# Substitutions in a nanobody against an Immunity protein 35 domain

The starting design is a 119-residue nanobody that finds no reliable placement on its target, an Immunity protein 35 domain-containing protein from Flavobacteriales. All structures and changes in binding here come from computation, and none from measurement.

Target sequence: MNLTEKEAIELGLKIMKDISFLFDESDNIIAVYTDKSETKVISNNSWLVGFPYGKEDYGRNVGANLIIDDELKKGIDISFRNGSITLGYDEEKDKYFVAKKFP

Starting design: EVQLVESGGGLVQAGGSLRLSCAASGFTVSEKGIYWYRQAPGKQRVVVASITRSGKIRYSNSVKGRFTISRDNAKNTVYLQMNSLKPEDTAVYYCARFDLWLFFFDFHWGQGTQVTVSS

Predicted structure:
């Protein structure tokens, strides 16, 4: 484990700000440390950081799931109801950007 | 219906111990990752410990060496043994099941159990 929970949340907030992704700032931001052996969607152990929109589907939280690779210390992907985003990182500006959006 | 019920909280002096229980129903605890979070007054809910489906265990740095998570599959229950308690451990403790799906968080929380550590 290379990032702490606090560091993962702070990086997640920076990433969402850099790409202007809107979420419910009044709700808890939840970070979940996930071992790569538990899922096929990550290449390395990762922080999965959830940014809620609010409640839908009978009380289920609906939000964006940001994958932060713990070995690289970088945001990789964001998954949400209507698609996904592959993140890019501009090292000179220290700024994330949308590299690919699906659809 | 998924339910998680925390118990075992209370008031304890610094240096003391408590054992929290998370009794699950509506699913089998060994089939999901189970997480202990805590929330101190005025702060965000933060992870304390977790146990994966395969039994891999992780702790936050603030509790490592003092807290022990365990799972009893026969009782469908996850425990948090808290030793060497400090006033900064004072919080409401929640157990949670987290389901990672394509486009949303599906968190099931218990109601929480209060832990208060006096100096």
């Amino acid at each position: 484990m290379n990032l702490t929970e606090k560091e993962a949340i702070e990086l997640g907030l920076k990433i969402m700000k850099d790409i202007s992704f809107l979420f419910d700032e009044s709700d808890n931001i939840i970070a979940v440390y996930t071992d790569k052996s538990e899922t096929k969607v990550i290449s390395n152990n990762s922080w999965l950081v959830g940014f809620p929109y609010g409640k839908e589907d009978y009380g289920r939280n609906v939000g964006a799931n940001l994958i932060i690779d713990d070995e690289l210390k970088k945001g990789i992907d964001i998954s949400f109801r209507n698609g996904s985003i592959t993140l890019g990182y501009d090292e000179e500006k220290d700024k994330y950007f949308v590299a690919k959006k699906f659809p | 219906e998924v339910q998680l019920v925390e118990s075992g909280g209370g008031l304890v002096q610094a240096g003391g111990s408590l054992r929290l229980s998370c009794a699950a129903s509506g699913f089998t605890v060994s089939e999901k990752g189970i997480y202990w979070y805590r929330q101190a007054p005025g702060k965000q809910r933060v992870v304390v410990a977790s146990i994966t489906r395969s039994g891999k265990i992780r702790y936050s740095n603030s509790v490592k060496g003092r807290f022990t998570i365990s799972r009893d599959n026969a009782k469908n229950t996850v425990y948090l043994q808290m030793n060497s308690l400090k006033p900064e451990d004072t919080a409401v403790y929640y157990c949670a099941r987290f389901d990672l799906w394509l486009f949303f968080f599906d968190f099931h929380w218990g109601q929480g159990t209060q832990v208060t550590v006096s100096s």

Numbering is sequential along each chain, without an antibody scheme. Each step modifies the running best and is compared with it; substitutions carry forward only where stated.

## Step 1

With R58H/F98L/F103G/F105P, predicted affinity increases, and all four are kept. A defined complex appears: binder His58 rests against target Tyr33, and binder Leu98 against target Val32 and Glu38. In CDR3, Gly103 hydrogen-bonds through its backbone to target Asn65, while Pro105 covers the target's strand residues Ile30, Val32, Leu48 and Gly50. Shedding three bulky rings may let the loop fit, though no single substitution can be credited.

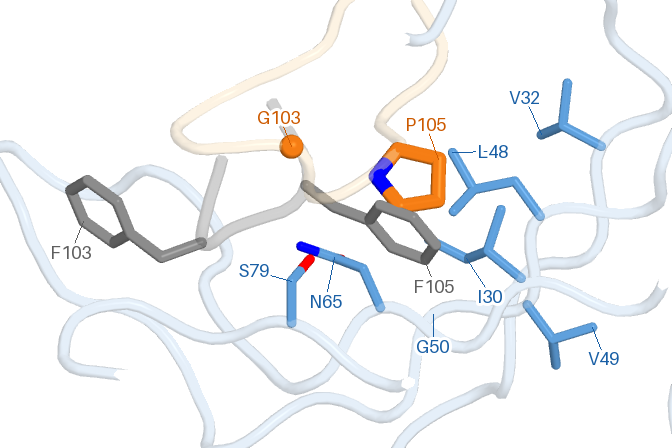
F105P/F103G, with old side chains gray, new ones orange, and target residues including Val32, Leu48 and Asn65 blue. In every panel, a dashed line is a polar contact in that particular model; only those that persist from model to model count as bonds in the text.

## Step 2

R53L/D99L leaves predicted affinity about level. Binder Leu53 gives up arginine's salt bridge to target Glu38 and hydrogen bond to Ser37, but lies against both and keeps its backbone bond to Glu38, perhaps an even trade. Binder position 99 makes no lasting contact either way.

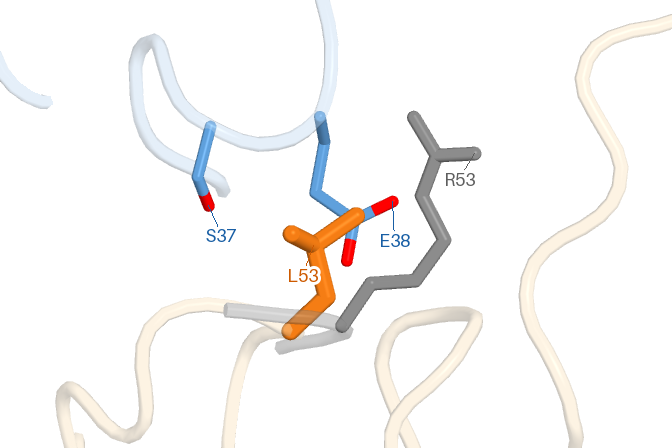
R53L beside target Ser37 and Glu38.

## Step 3

T52A/K56R/D106R/F107L comes out ahead in the prediction and becomes the running best. Binder Arg56 adds a salt bridge to target Asp35, despite the nearby positive charge of target Lys36. This may outweigh the hydrogen bonds to target Asp35 and Ser37 lost with binder Thr52, but the effects are not separated. In CDR3, Leu107 still meets target Val32, and position 106 remains unengaged.

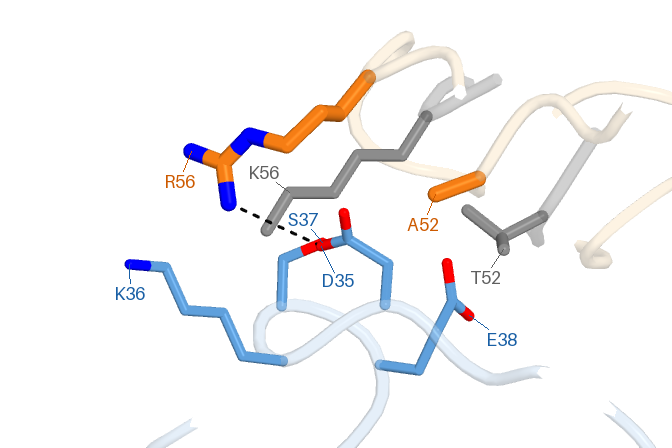
T52A/K56R with target Asp35, Lys36, Ser37 and Glu38.

## Step 4

The predicted effect of R56H/P105L is strongly negative. Binder His56, shorter and mostly neutral, loses the salt bridge to target Asp35. Binder Leu105 reaches target Ile30 and Val32 but leaves Gly50 and Asn65, and its neighbour Phe104 loses target Gly50 and Phe51. Either disturbed loop could be responsible.

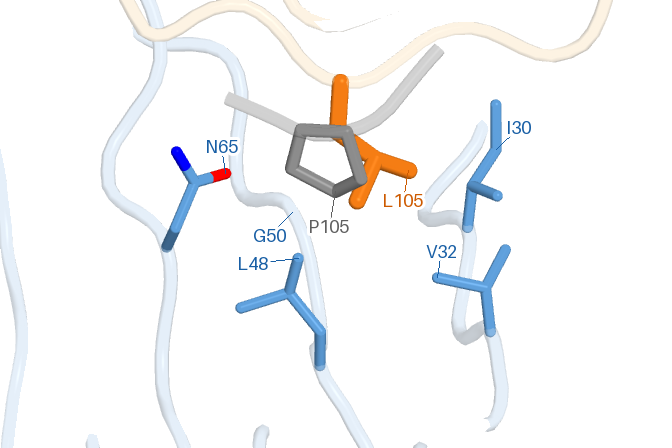
P105L among target Ile30, Val32, Leu48, Gly50 and Asn65.

## Step 5

Predicted affinity decreases sharply with G103T/P105G, and the nanobody no longer settles into a dependable position. Binder Gly103 had supplied a backbone bond to target Asn65, and binder Pro105 had covered target Leu48, Gly50 and Asn65. Replacing proline with glycine removes both contact surface and backbone restraint, a plausible cause.

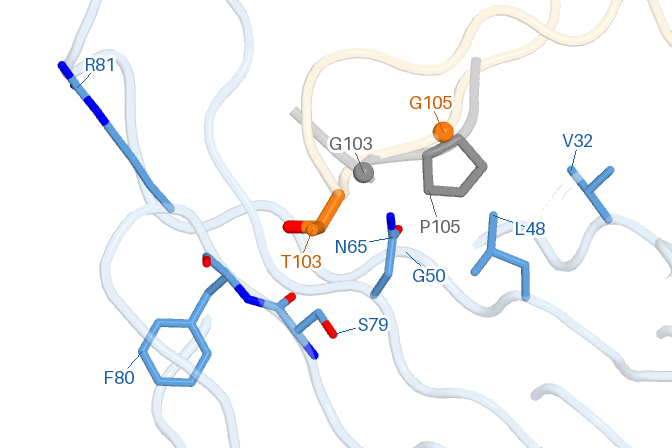
P105G/G103T near target Leu48, Gly50 and Asn65.

## Step 6

G33A/A52S/H58Y/F104Y makes little difference to predicted affinity. Binder Ala33 meets target Glu38, while binder Ser52 and Tyr58 hydrogen-bond to target Asp35 and the Asn44 backbone, respectively. Binder Tyr104 gains target Val62 but loses Ile30, Phe51 and Ala64, so gains and losses may cancel.

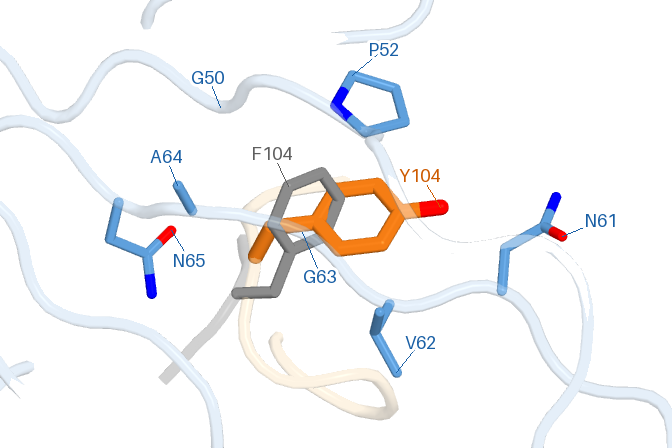
F104Y with target Gly50, Pro52, Val62 and Gly63.

## Step 7

R56F/Y59H comes out behind in the prediction. Binder Phe56 lies against target Asp35 and Asn45, but an uncharged ring cannot replace arginine's salt bridge, which may explain the decline. Target Met1 also loses its contact with binder Val47 and its slight one with binder position 59.

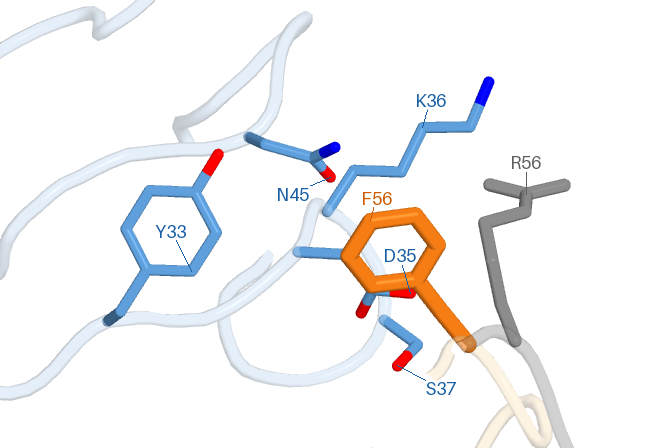
R56F beside target Asp35, Lys36 and Asn45.

## Step 8

R53N/P105W has a large negative predicted effect, leaving no trustworthy complex to inspect. Previously, binder Arg53 met target Glu38, and binder Pro105 sat over the target's strands. The much larger tryptophan may be hard to seat there, though the substitution at 53 could contribute.

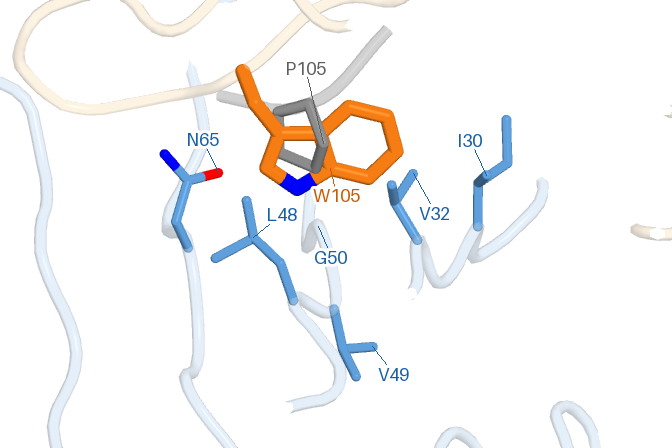
P105W among target Ile30, Val32, Leu48 and Asn65.

## Step 9

With R53S/Y59F/L98I/F104M, predicted affinity decreases. Binder Phe104 had spanned target Ile30, Gly50, Phe51, Pro52, Gly63 and Ala64; methionine retains only Pro52 and Gly63. Binder Ser53 hydrogen-bonds to target Glu38, and contacts at binder positions 59 and 98 are unchanged. The smaller footprint may matter, but it is not tested alone.

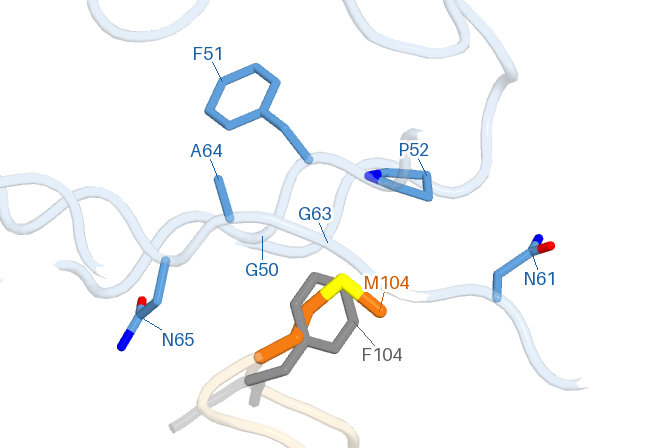
F104M with target Gly50, Phe51, Pro52 and Gly63.

## Step 10

The predicted effect of Y35W/P105W is negative. Binder Trp105 spreads further across the target's strands and hydrogen-bonds to target Asn65. However, binder Trp35 exchanges packing against target Tyr33 for Glu38, binder Leu98 loses target Val32, and binder Phe104 loses target Phe51. The large rings seem to gain contacts at their neighbours' expense.

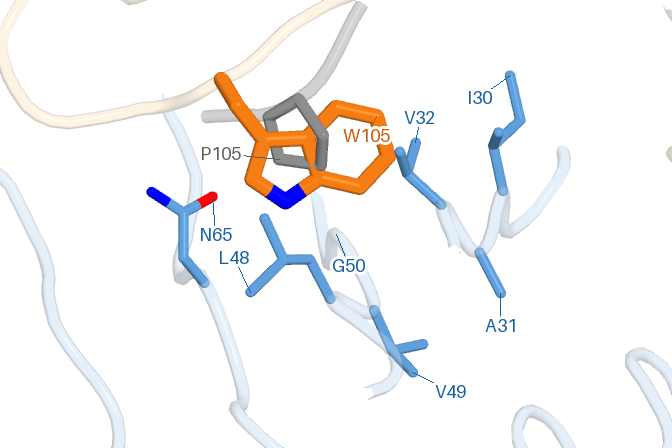
P105W alongside target Ile30, Val32, Leu48, Val49, Gly50 and Asn65.

## Step 11

A52K/R53H/S54T/G103Q falls far behind in the prediction, and the binding geometry becomes uncertain. Binder residues 52 to 54 had lain close to target Asp35, Ser37 and Glu38, where a long lysine might crowd the interface despite its favorable charge. Glutamine at binder position 103 might also disturb the backbone bond to target Asn65.

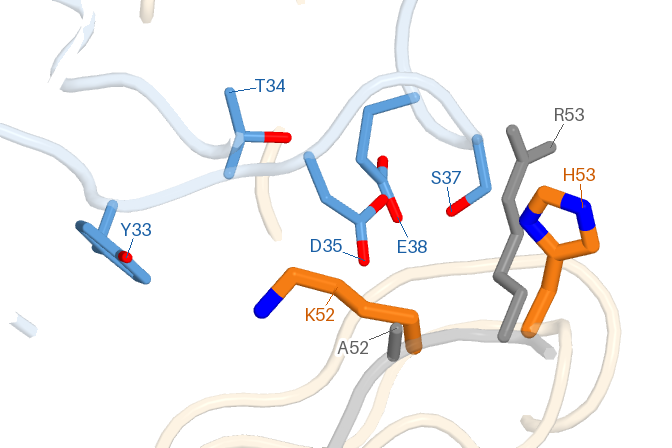
A52K/R53H near target Asp35, Ser37 and Glu38.

## Step 12

Predicted affinity increases greatly with G33A/I57T, and both carry forward. The contacts do not explain it: binder position 33 only grazes target Glu38 before and after, and binder position 57 has no persistent partner. An effect on loop shape is possible. G33A also appeared in step 6 without a net gain, so Thr57 or the accompanying residues may matter.

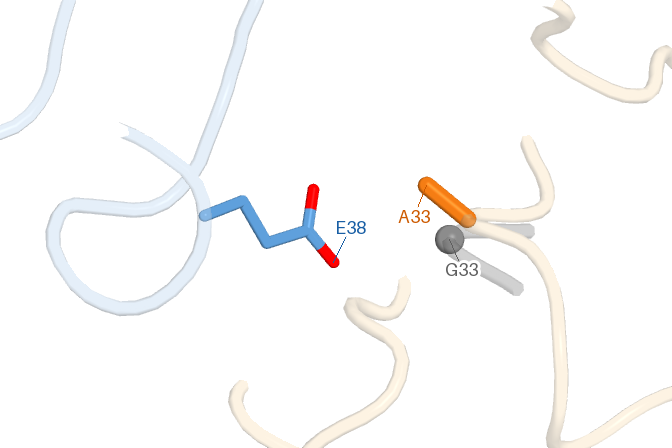
G33A beside target Glu38.

## Step 13

A33N/S54V has a positive predicted effect and joins the running best. Two marginal contacts with a target helix become firmer: binder Asn33 against target Glu38, and binder Val54 against target Ser37. These modestly larger side chains may fill spare room, compensating as target Glu38 loses its contact with binder Ala52 and its bond to the binder's Arg53 backbone.

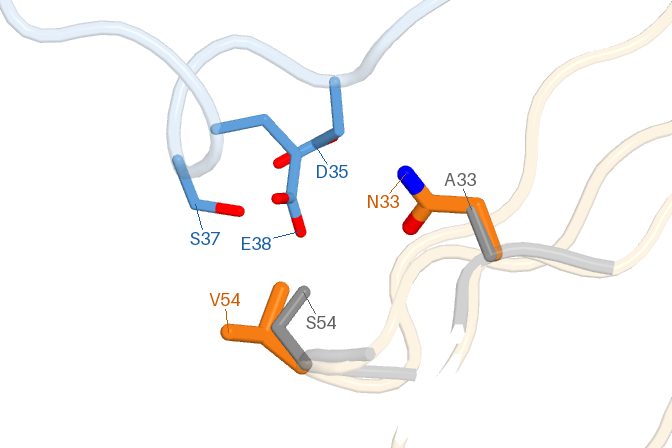
S54V/A33N with target Asp35, Ser37 and Glu38.

## Step 14

Y35F/S50N/G103T/R106G comes out about even in the prediction. Binder Phe35 stays against target Val32 and Tyr33 but, lacking a hydroxyl, loses the bond to the latter's backbone. New contacts from binder Phe104 and Leu107 to target Ile30 may compensate, while binder positions 50 and 106 remain peripheral. Binder Thr103 preserves the backbone bond to target Asn65, so that bond does not require glycine.

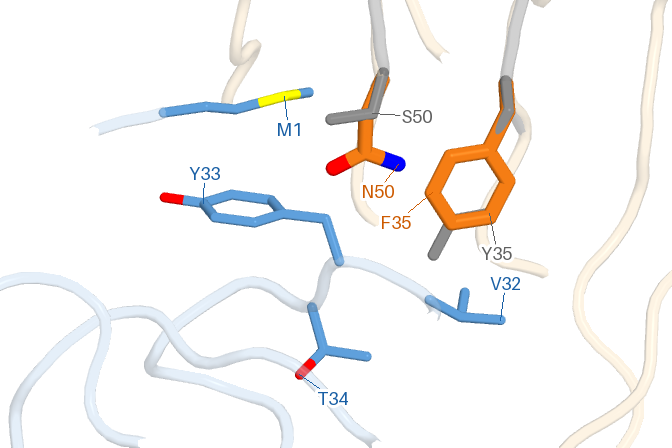
Y35F/S50N near target Met1, Val32, Tyr33 and Thr34.

## Step 15

N33Y/S50I/R56Y/Y59I decreases predicted affinity steeply. The binder's new Tyr33 leaves target Glu38 to hydrogen-bond with Asp35, and binder Ile50 settles against target Met1 and Tyr33. These additions apparently cannot offset losing binder Arg56's salt bridge, along with the backbone bonds from binder Tyr59 and Val47 to target Met1 and Glu5.

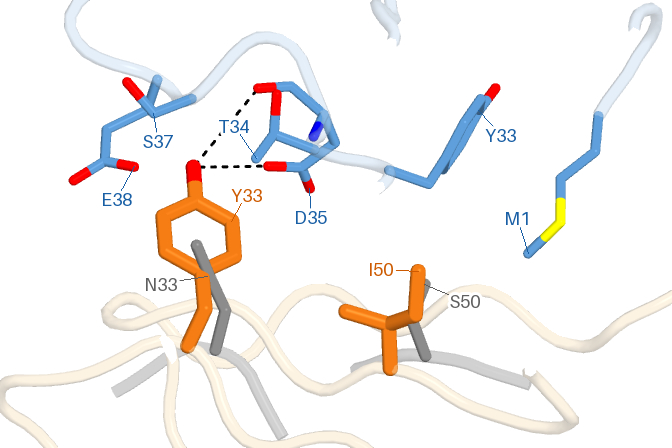
N33Y/S50I with target Met1, Tyr33, Thr34 and Asp35.

## Step 16

For Y35R/R56L, the predicted effect is strongly negative, and no credible placement remains. Binder Arg35 puts a charge where an aromatic ring had covered target Val32 and Tyr33, while binder Leu56 cannot form a salt bridge with target Asp35. Both are plausible mismatches.

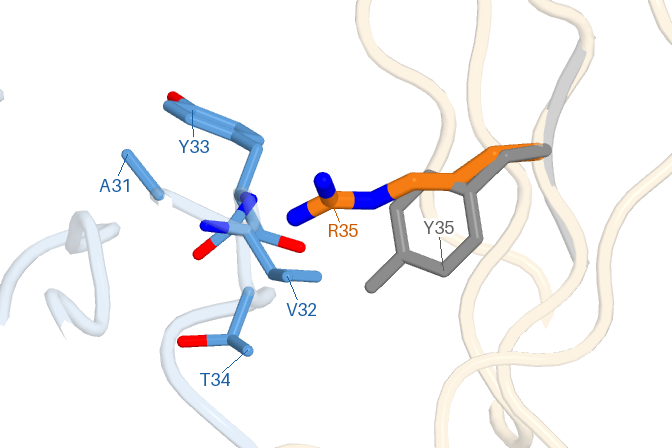
Y35R overlaid on the earlier design's pose, near target Val32 and Tyr33.

## Step 17

Y35V/R53S/P105L/R106L comes out far behind in the prediction, without a well-defined complex. The binder gives up Tyr35's ring against target Val32 and Tyr33, Arg53's salt bridge to target Glu38, and Pro105's fit over target Gly50 and Asn65. These losses seem likelier causes than that of binder Arg106, whose contacts were faint.

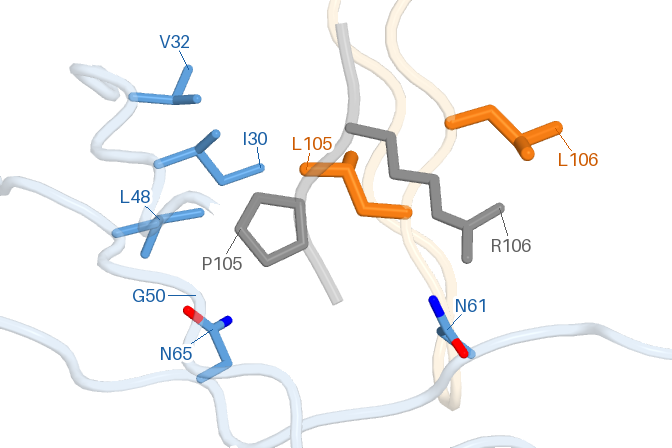
P105L/R106L overlaid on the earlier design's pose, with target Ile30, Gly50, Asn61 and Asn65.

## Step 18

Predicted affinity holds roughly steady with L102W/F104M. Binder position 102 swaps a glancing contact with target Arg81 for one with Asp57. Binder Met104 loses target Phe51 but keeps Gly50, Pro52 and Gly63. A flexible nonpolar side chain thus seems tolerable here, which cautions against blaming step 9 on methionine alone.

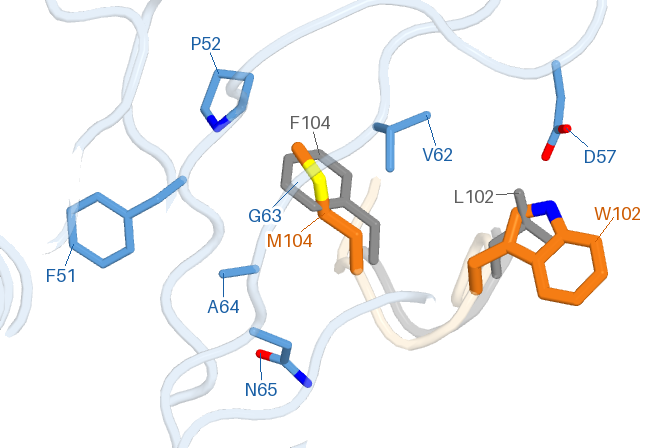
F104M/L102W among target Phe51, Pro52, Asp57 and Gly63.

## Step 19

H58F/Y59W brings a large decrease in predicted affinity. Binder Phe58 makes broad contact but cannot reproduce histidine's hydrogen bond to target Asp35, and binder Trp59 loses the backbone pairing with target Met1. Binder Asn33 and Tyr35 also lose their packing, suggesting that the larger rings shift the wider interface.

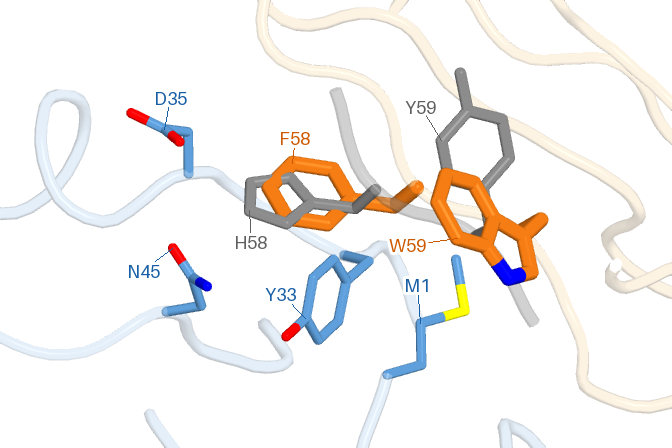
H58F/Y59W beside target Met1, Tyr33, Asp35 and Asn45.

## The resulting design

The overall best is the design from step 13, combining the substitutions of steps 1, 3, 12 and 13. It comes out far ahead of the start in the prediction, with a confidently modelled interface.

Final design: EVQLVESGGGLVQAGGSLRLSCAASGFTVSEKNIYWYRQAPGKQRVVVASIARVGRTHYSNSVKGRFTISRDNAKNTVYLQMNSLKPEDTAVYYCARLDLWLGFPRLHWGQGTQVTVSS

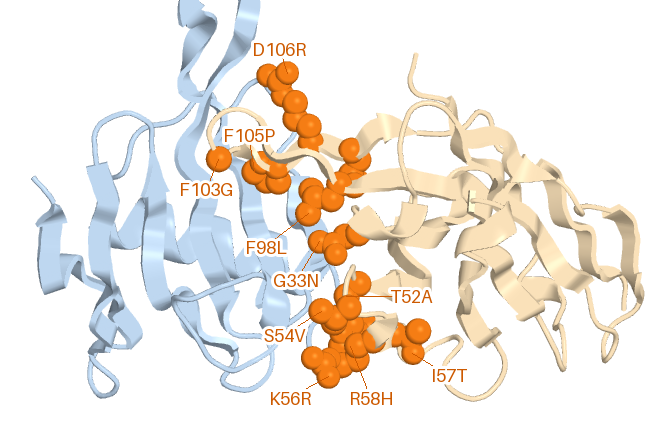
The whole final complex, with the target pale blue, the binder pale orange, and side chains that differ from the start as orange spheres.

## What this target wants from a binder

Over the target's strands, the predictions favor nonpolar side chains that fit without crowding. Binder Leu98 and Leu107 cover target Val32, and an aromatic ring at binder position 35, tyrosine or possibly phenylalanine, covers target Val32 and Tyr33. In CDR3, Phe104 and the compact Pro105 lie around target Gly50, while the backbone at 103 bonds to target Asn65. Positions 103 and 104 of the binder tolerate some variation.

Around target Asp35 and Glu38, the predictions favor charged and polar partners. Binder Arg56 and His58 engage Asp35, while binder Asn33 and the more replaceable Arg53 engage Glu38, with the small Ala52 and Val54 alongside. Backbone bonds from binder Tyr59 and Val47 hold target Met1 and Glu5.

The predictions argue against replacing binder Arg56 or Pro105: every variant that does so falls behind, although each carries other substitutions too. They likewise disfavor variants with a nonaromatic residue at binder position 35, and added bulk that gains contacts by displacing established ones.